Researcher: The target is a Tsi6 domain-containing protein from Bacteroidota: MYTDLEDNLTKKYYHEIVGKALLQAKEEYERSPDTPMNISFYNQLLDIKKTVIDHNEVYTKDEAYKKYPMAVMITRNFVAEEANIDYANMLKDIVWGISLYPTMIEE

The starting nanobody, numbered sequentially, is: EVQLVESGGRLVRTGGSLRLSCAASGFTDPIVRRGWFRQAPGKEREVVAAITIDDGGTWHADSVKGRFTISRDNAKNTVYLQMNSLKPEDTAVYYCAATTVSGPRGRLRDYWGQGTQVTVSS

In silico complex, binder last:
Amino acid sequence: MYTDLEDNLTKKYYHEIVGKALLQAKEEYERSPDTPMNISFYNQLLDIKKTVIDHNEVYTKDEAYKKYPMAVMITRNFVAEEANIDYANMLKDIVWGISLYPTMIEE
Amino acid sequence: EVQLVESGGRLVRTGGSLRLSCAASGFTDPIVRRGWFRQAPGKEREVVAAITIDDGGTWHADSVKGRFTISRDNAKNTVYLQMNSLKPEDTAVYYCAATTVSGPRGRLRDYWGQGTQVTVSS
């Protein structure tokens, strides 16, 4: 069962859920490459890892949701066979956490 | 109180047809998805079909594509599963499901009905 980011608001856990989401997004893209949402989610997650985690770029809440629409997209397009609600909530938490990441404690 | 009530499951012959219904009531959070899952004896529950409430987009599992159709009656807050060309491997308990969204993070939550038995005889 997925543990909400709000309940473990640390950089270590944020890195963990981004890593897990990247693995799943890659698998879903490879399974169904013709689904535009699958490549979009994978690319957004890669960009979040690069910008937020690796380069420590800082975003406001509004900037994060504009740049990374996957949190809204997964809600509207939650009809695919990847109906794992834990994955969907994980993606939403990843975007929600972007603006908080600079202030998260390490562990 | 949140309720999802399935109906329509019964015994049918191979090649037959059946329509399942699921009425939703008592939801205070917005529903973003309705769907049908099934669980055969000794197997894990699997998604059969889903419909997005926002735009009415549908999805069907490959095993049922072309045979099963999910639909919605907005006026009755009810979803249906039309099941055609039934096979013995379609025998399962069929559950309807609804997914809500709530809070500023857009937290998703699943709700399940009690299930309705569909049995397809050879």

Modeller: All structures and binding changes here are computed predictions, not measurements.

Researcher: What comes of mutating the binder's V to L at position 32, D to E at 54 and L to I at 108?

Modeller: Together they are predicted to diminish binding. Only L108, in CDR3, had steady contacts, lying against target I85 and K92 with a backbone hydrogen bond to N89. Isoleucine branches nearer the backbone and may fit less well, but the variant has no reliable pose to inspect.

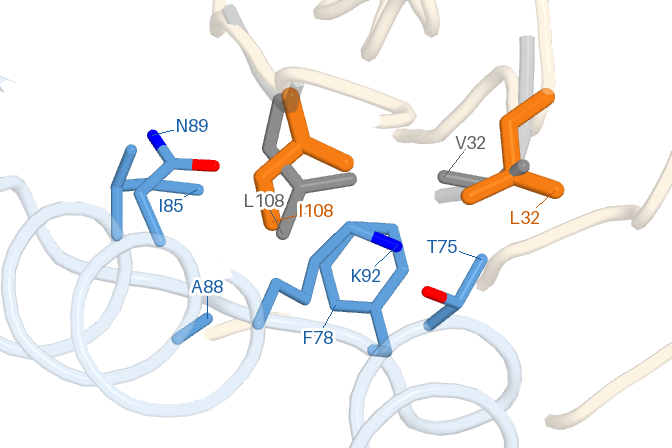
L to I at position 108 and V to L at 32, old side chains gray and new orange, with target T75, I85 and K92 in blue. Dashes in these pictures mark polar contacts in a single prediction; the text goes by what most predictions agree on, which may be fewer bonds.

Researcher: And R to A at position 33, A to L at 50 and R to L at 107?

Modeller: Predicted binding diminishes, and placement becomes uncertain. Binder R33 lay against target F78, while R107 formed a salt bridge with target D4. Losing either arginine could matter.

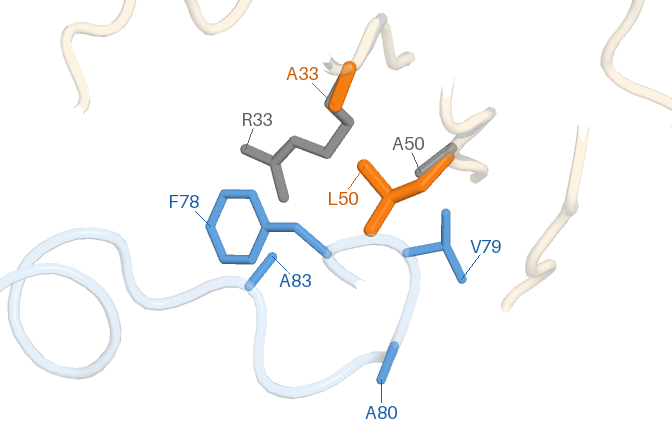
R to A at position 33 and A to L at 50, overlaid on the earlier pose near target F78 and V79.

Researcher: What about T to N at position 52 with R to H at 107?

Modeller: The pair is predicted to diminish binding. Binder T52 only grazed target F78 and V79. Histidine, shorter and mostly neutral, probably cannot keep arginine's salt bridge to target D4, though no dependable pose confirms this.

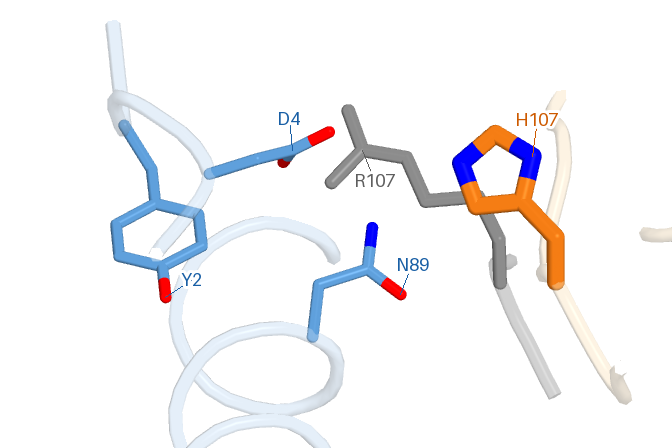
R to H at position 107, overlaid on the earlier pose near target D4 and N89.

Researcher: R to G at position 105, L to F at 108 and D to Y at 110?

Modeller: Predicted binding is essentially unchanged, so the start remains the working design. In a shifted pose, glycine gives up salt bridges to target D4, E6 and D93. Phenylalanine reaches target I74, T75 and F78, and tyrosine hydrogen-bonds to the target's A80 backbone. Gains and losses may cancel.

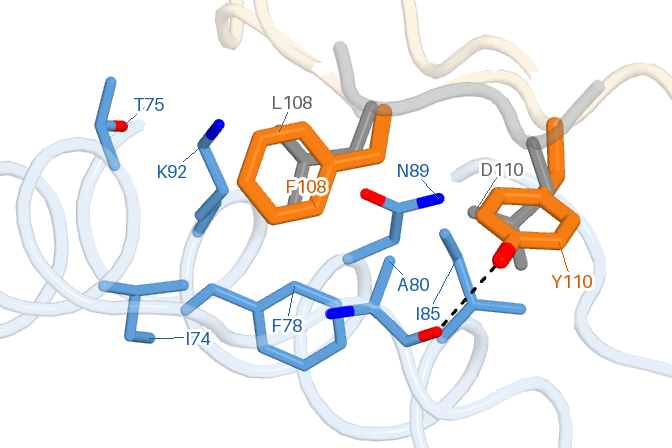
L to F at position 108 and D to Y at 110, with target F78, A80 and I85.

Researcher: How about A to G at position 50, G to D at 57 and L to V at 108?

Modeller: These are predicted to diminish binding. Neither CDR2 residue had steady contacts. Valine may cover target I85 less well than leucine, but no clear pose emerges.

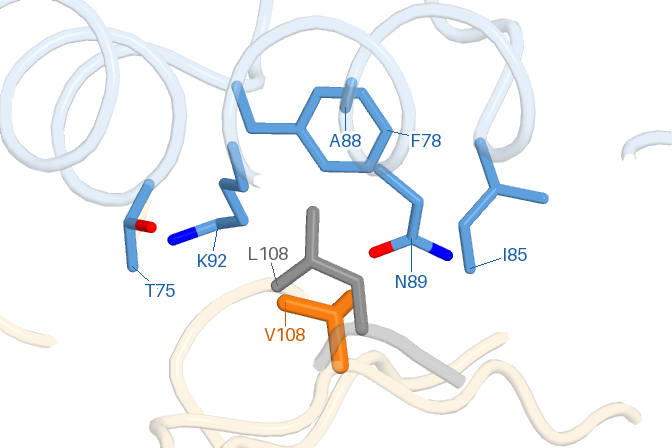
L to V at position 108, overlaid on the earlier pose near target I85 and K92.

Researcher: A to M at position 50, T to Q at 99 and R to S at 105?

Modeller: This round is predicted to boost binding and gives the new working design. The pose shifts, and the longer M50 and Q99 meet target F78, which their predecessors at most brushed. S105 trades arginine's salt bridges for a hydrogen bond to target D93, nestling against K92 and W96. Binder R33 also bonds to the target's T75 backbone. Covering F78's greasy ring plausibly helps, though no mutation is isolated.

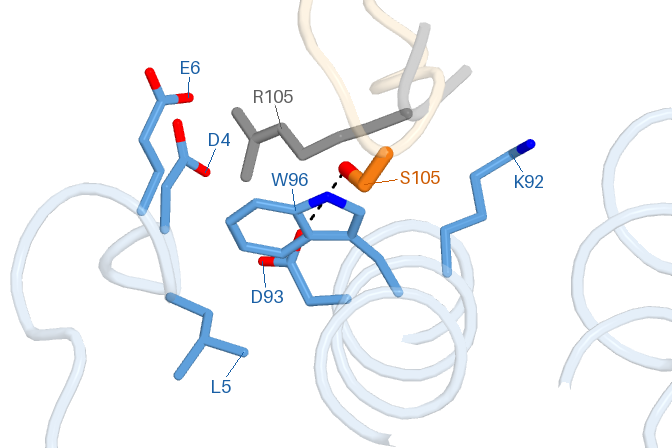
R to S at position 105, with target K92, D93 and W96.

Researcher: From there, M to I at position 50, S to Q at 105 and L to I at 108?

Modeller: Binding is predicted to diminish. I50 still meets target F78, and Q105 hydrogen-bonds to target E6 and D93. However, binder positions 105 and 108 both lose their packing against target K92, and binder P104 leaves E6, which may outweigh the added bond.

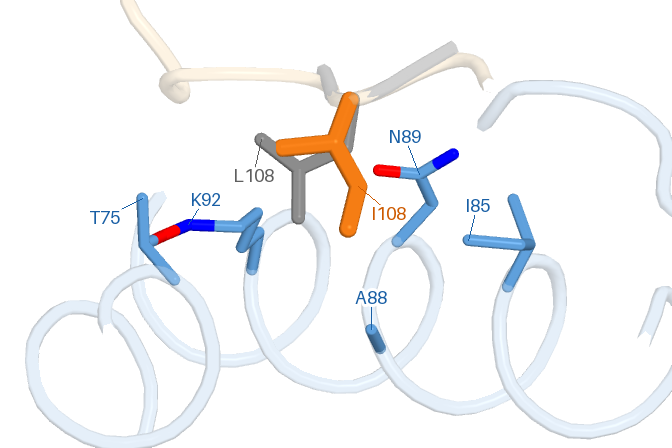
L to I at position 108, with target I85, A88 and K92.

Researcher: R to W at position 34, M to F at 50 and L to S at 108?

Modeller: Predicted binding diminishes sharply, with no trustworthy pose. Small, polar serine may leave target I85 uncovered, or the new rings may crowd their surroundings.

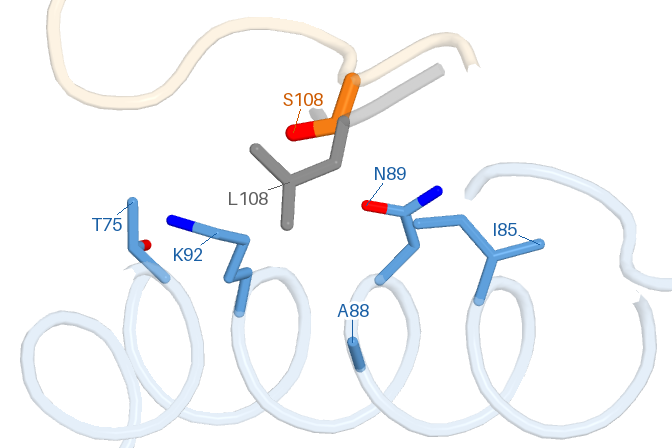
L to S at position 108, overlaid on the earlier pose near target I85 and K92.

Researcher: What of R to W at position 33 with D to T at 55?

Modeller: They are predicted to diminish binding greatly. Binder D55 had no steady contact, whereas R33 engaged target F78 and the T75 backbone. Rigid tryptophan probably cannot copy that reach, although its placement is unresolved.

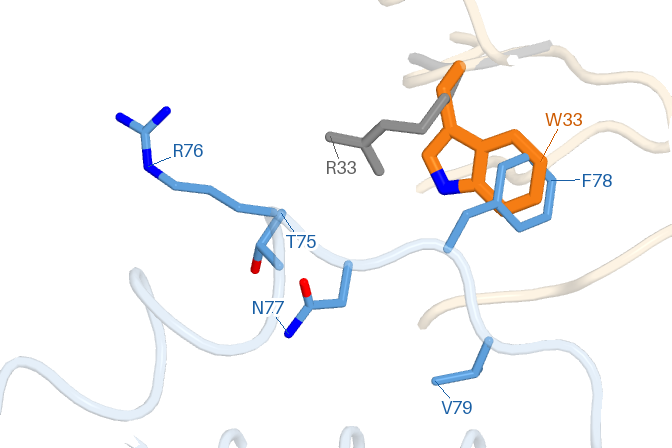
R to W at position 33, overlaid on the earlier pose near target T75 and F78.

Researcher: R to E at position 33, R to K at 34 and S to R at 105?

Modeller: Modelled binding diminishes steeply, without a settled pose. Glutamate cannot donate arginine's hydrogen bond to the target backbone, and R105 may not fit where serine met target D93.

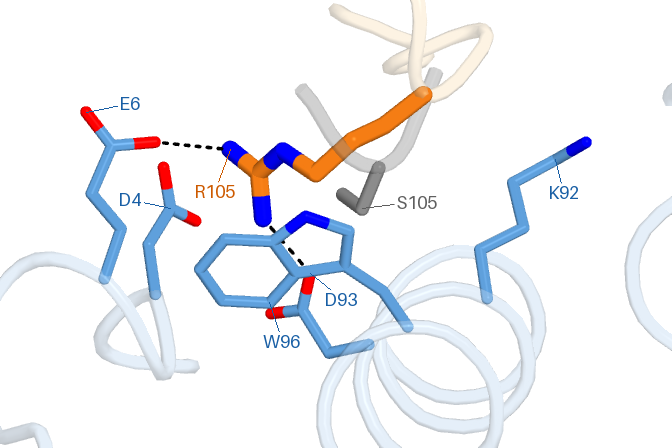
S to R at position 105, with target E6, D93 and W96.

Researcher: R to W at position 33, V to P at 101 and D to L at 110?

Modeller: This set is predicted to diminish binding severely, and no convincing pose results. Binder V101 and D110 offered little contact, so suspicion falls on losing R33, though proline could also distort CDR3.

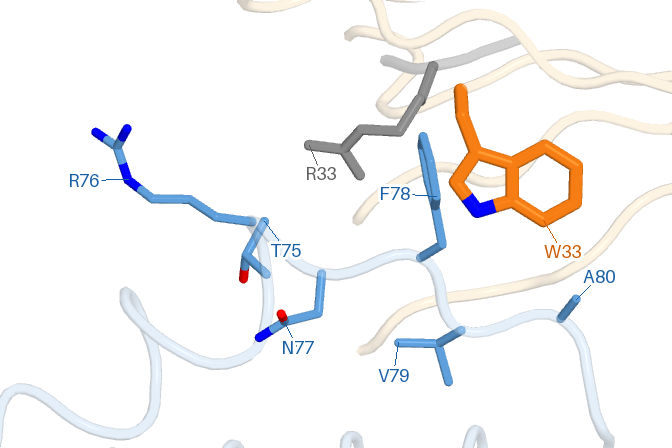
R to W at position 33, with target T75 through A80.

Researcher: T to N at position 52, R to H at 107 and D to A at 110?

Modeller: These are predicted to boost binding and are carried forward. H107 loses the salt bridge to target D4 but stays against it and hydrogen-bonds to D93. N52 and A110 only skim the target, while binder D54 gains a salt bridge to target R76 and binder F37 meets target V79. The first two mutations fared poorly in round three, so the changed background, or removing D110's charge beside hydrophobic target I85, may matter.

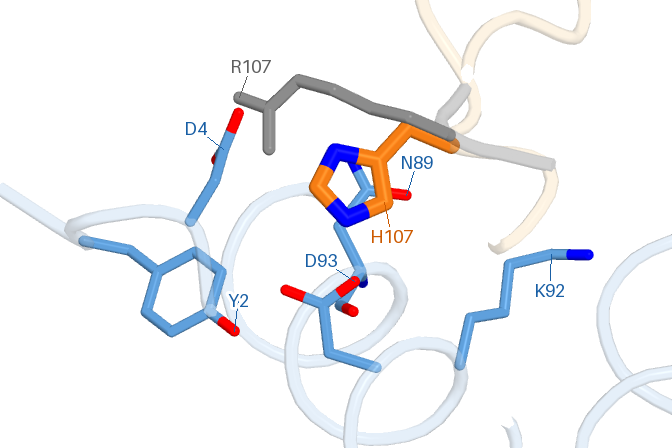
R to H at position 107, with target D4, N89 and D93.

Researcher: And S to N at position 105 with A to F at 110?

Modeller: Predicted binding diminishes. Phenylalanine rests more fully on target A80 and I85, and asparagine keeps the bond to target D93 but loses K92. Binder D54 and D55 also lose their salt bridges to target R76, so local bulk may carry a distant cost.

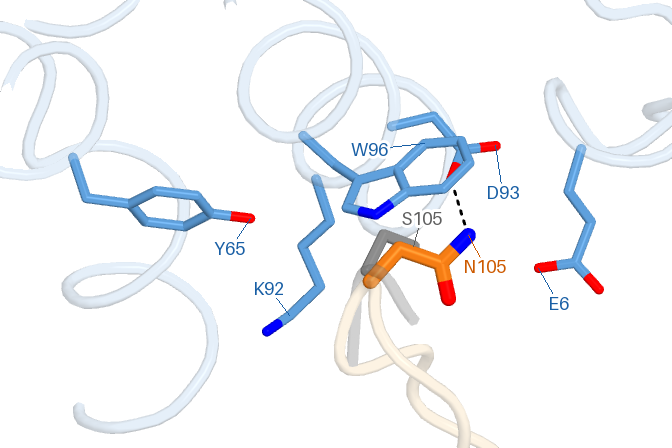
S to N at position 105, with target K92, D93 and W96.

Researcher: R to N at position 33, S to Y at 105 and A to K at 110?

Modeller: Binding is predicted to diminish markedly. The pose shifts, and the shorter N33 loses arginine's bonds to the target backbone at T75, R76 and F78. Y105, perhaps too large for serine's place, leaves target D93 for Y65 and V72.

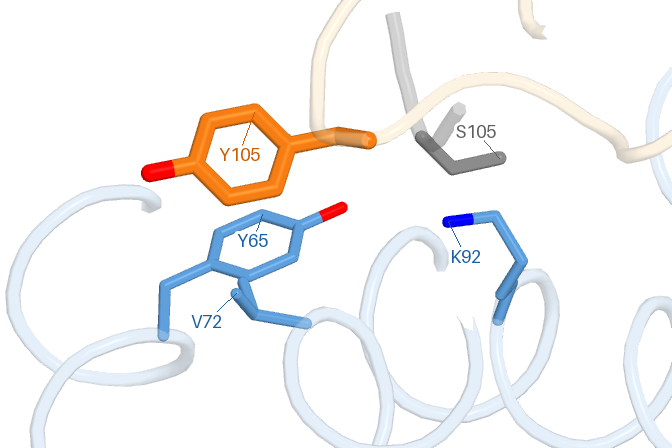
S to Y at position 105 near target Y65 and V72, with the old binder overlaid on the new pose.

Researcher: R to L at position 33 with P to F at 104?

Modeller: They are predicted to diminish binding heavily, leaving the pose uncertain. Leucine's side chain cannot hydrogen-bond, and replacing proline may loosen the loop that lay against target E6 and W96.

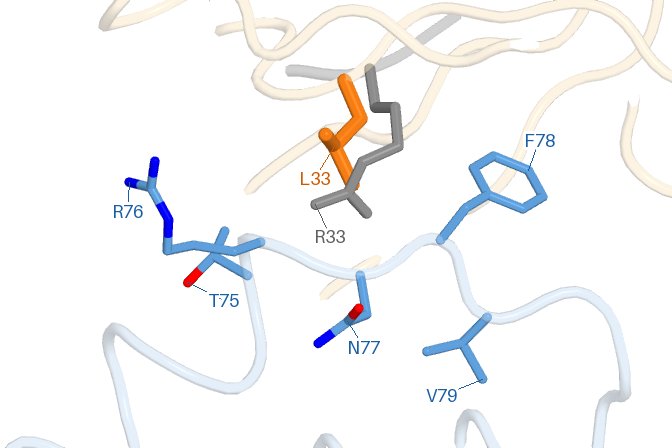
R to L at position 33, with target T75 through V79.

Researcher: D to G at position 54, H to F at 107 and R to S at 109?

Modeller: Expected binding diminishes. The binder docks differently, with F107 and S109 making backbone hydrogen bonds to target E6. That apparently fails to repay the lost salt bridge to target R76 and histidine's bond to target D93.

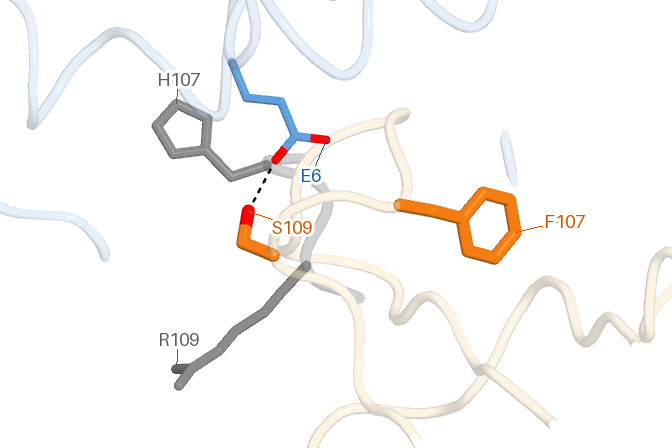
H to F at position 107 and R to S at 109 near target E6, with the old binder overlaid on the new pose.

Researcher: How about G to V at position 57 with Q to I at 99?

Modeller: The pair is predicted to boost binding and joins the working design. I99 gives up glutamine's hydrogen bonds to the target backbone at F78 and A80 but packs against both, plausibly suiting their nonpolar side chains. V57 just grazes target R76, while binder A110 and W112 settle onto target A80.

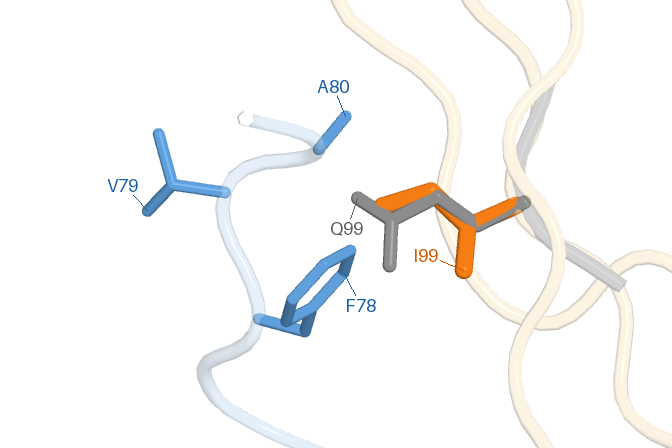
Q to I at position 99, with target F78, V79 and A80.

Researcher: N to W at position 52, S to N at 105 and G to W at 106?

Modeller: Predicted binding diminishes sharply. W106 keeps the backbone bond to target K92, and N105 the bond to target D93. W52 presses on target R76 while binder R33 loses its hold there, suggesting displacement, though the contacts hardly explain so large a drop.

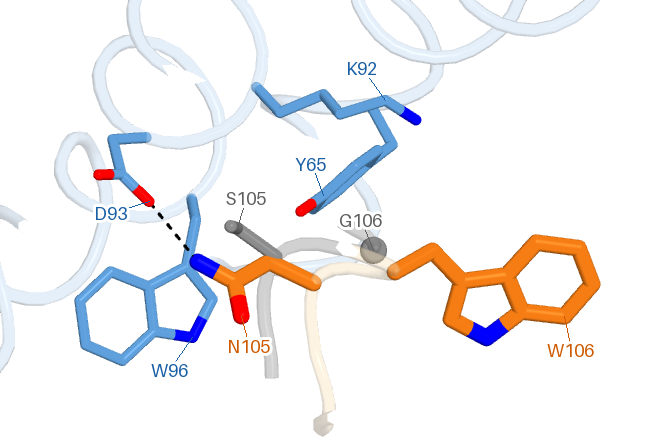
S to N at position 105 and G to W at 106, with target K92, D93 and W96.

Researcher: Which design comes out best?

Modeller: The one from round seventeen, predicted to bind far better than the start. It carries M50, N52, V57, I99, S105, H107 and A110: EVQLVESGGRLVRTGGSLRLSCAASGFTDPIVRRGWFRQAPGKEREVVAMINIDDGVTWHADSVKGRFTISRDNAKNTVYLQMNSLKPEDTAVYYCAAITVSGPSGHLRAYWGQGTQVTVSS

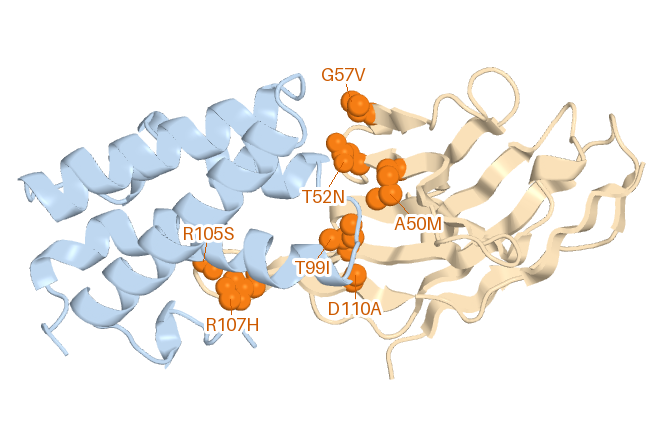
The final complex, target pale blue and binder pale orange, with side chains that differ from the start as orange spheres.

Researcher: What does this target want from a binder?

Modeller: The predictions favor arginine at binder position 33, donating hydrogen bonds to the target backbone from R76 to F78, and acidic residues at 54 and 55 to pair with target R76. They favor nonpolar cover for target F78, V79, A80 and I85, supplied by binder I99, L108 and A110 and framework F37, V47 and W112. Target D93 appears suited to hydrogen bonds from a small S105 and from H107, with binder P104 against target W96.

The predictions argue against replacing R33, putting isoleucine, valine or serine at 108, or enlarging S105. Those mutations always came with others, so each warning is an inference.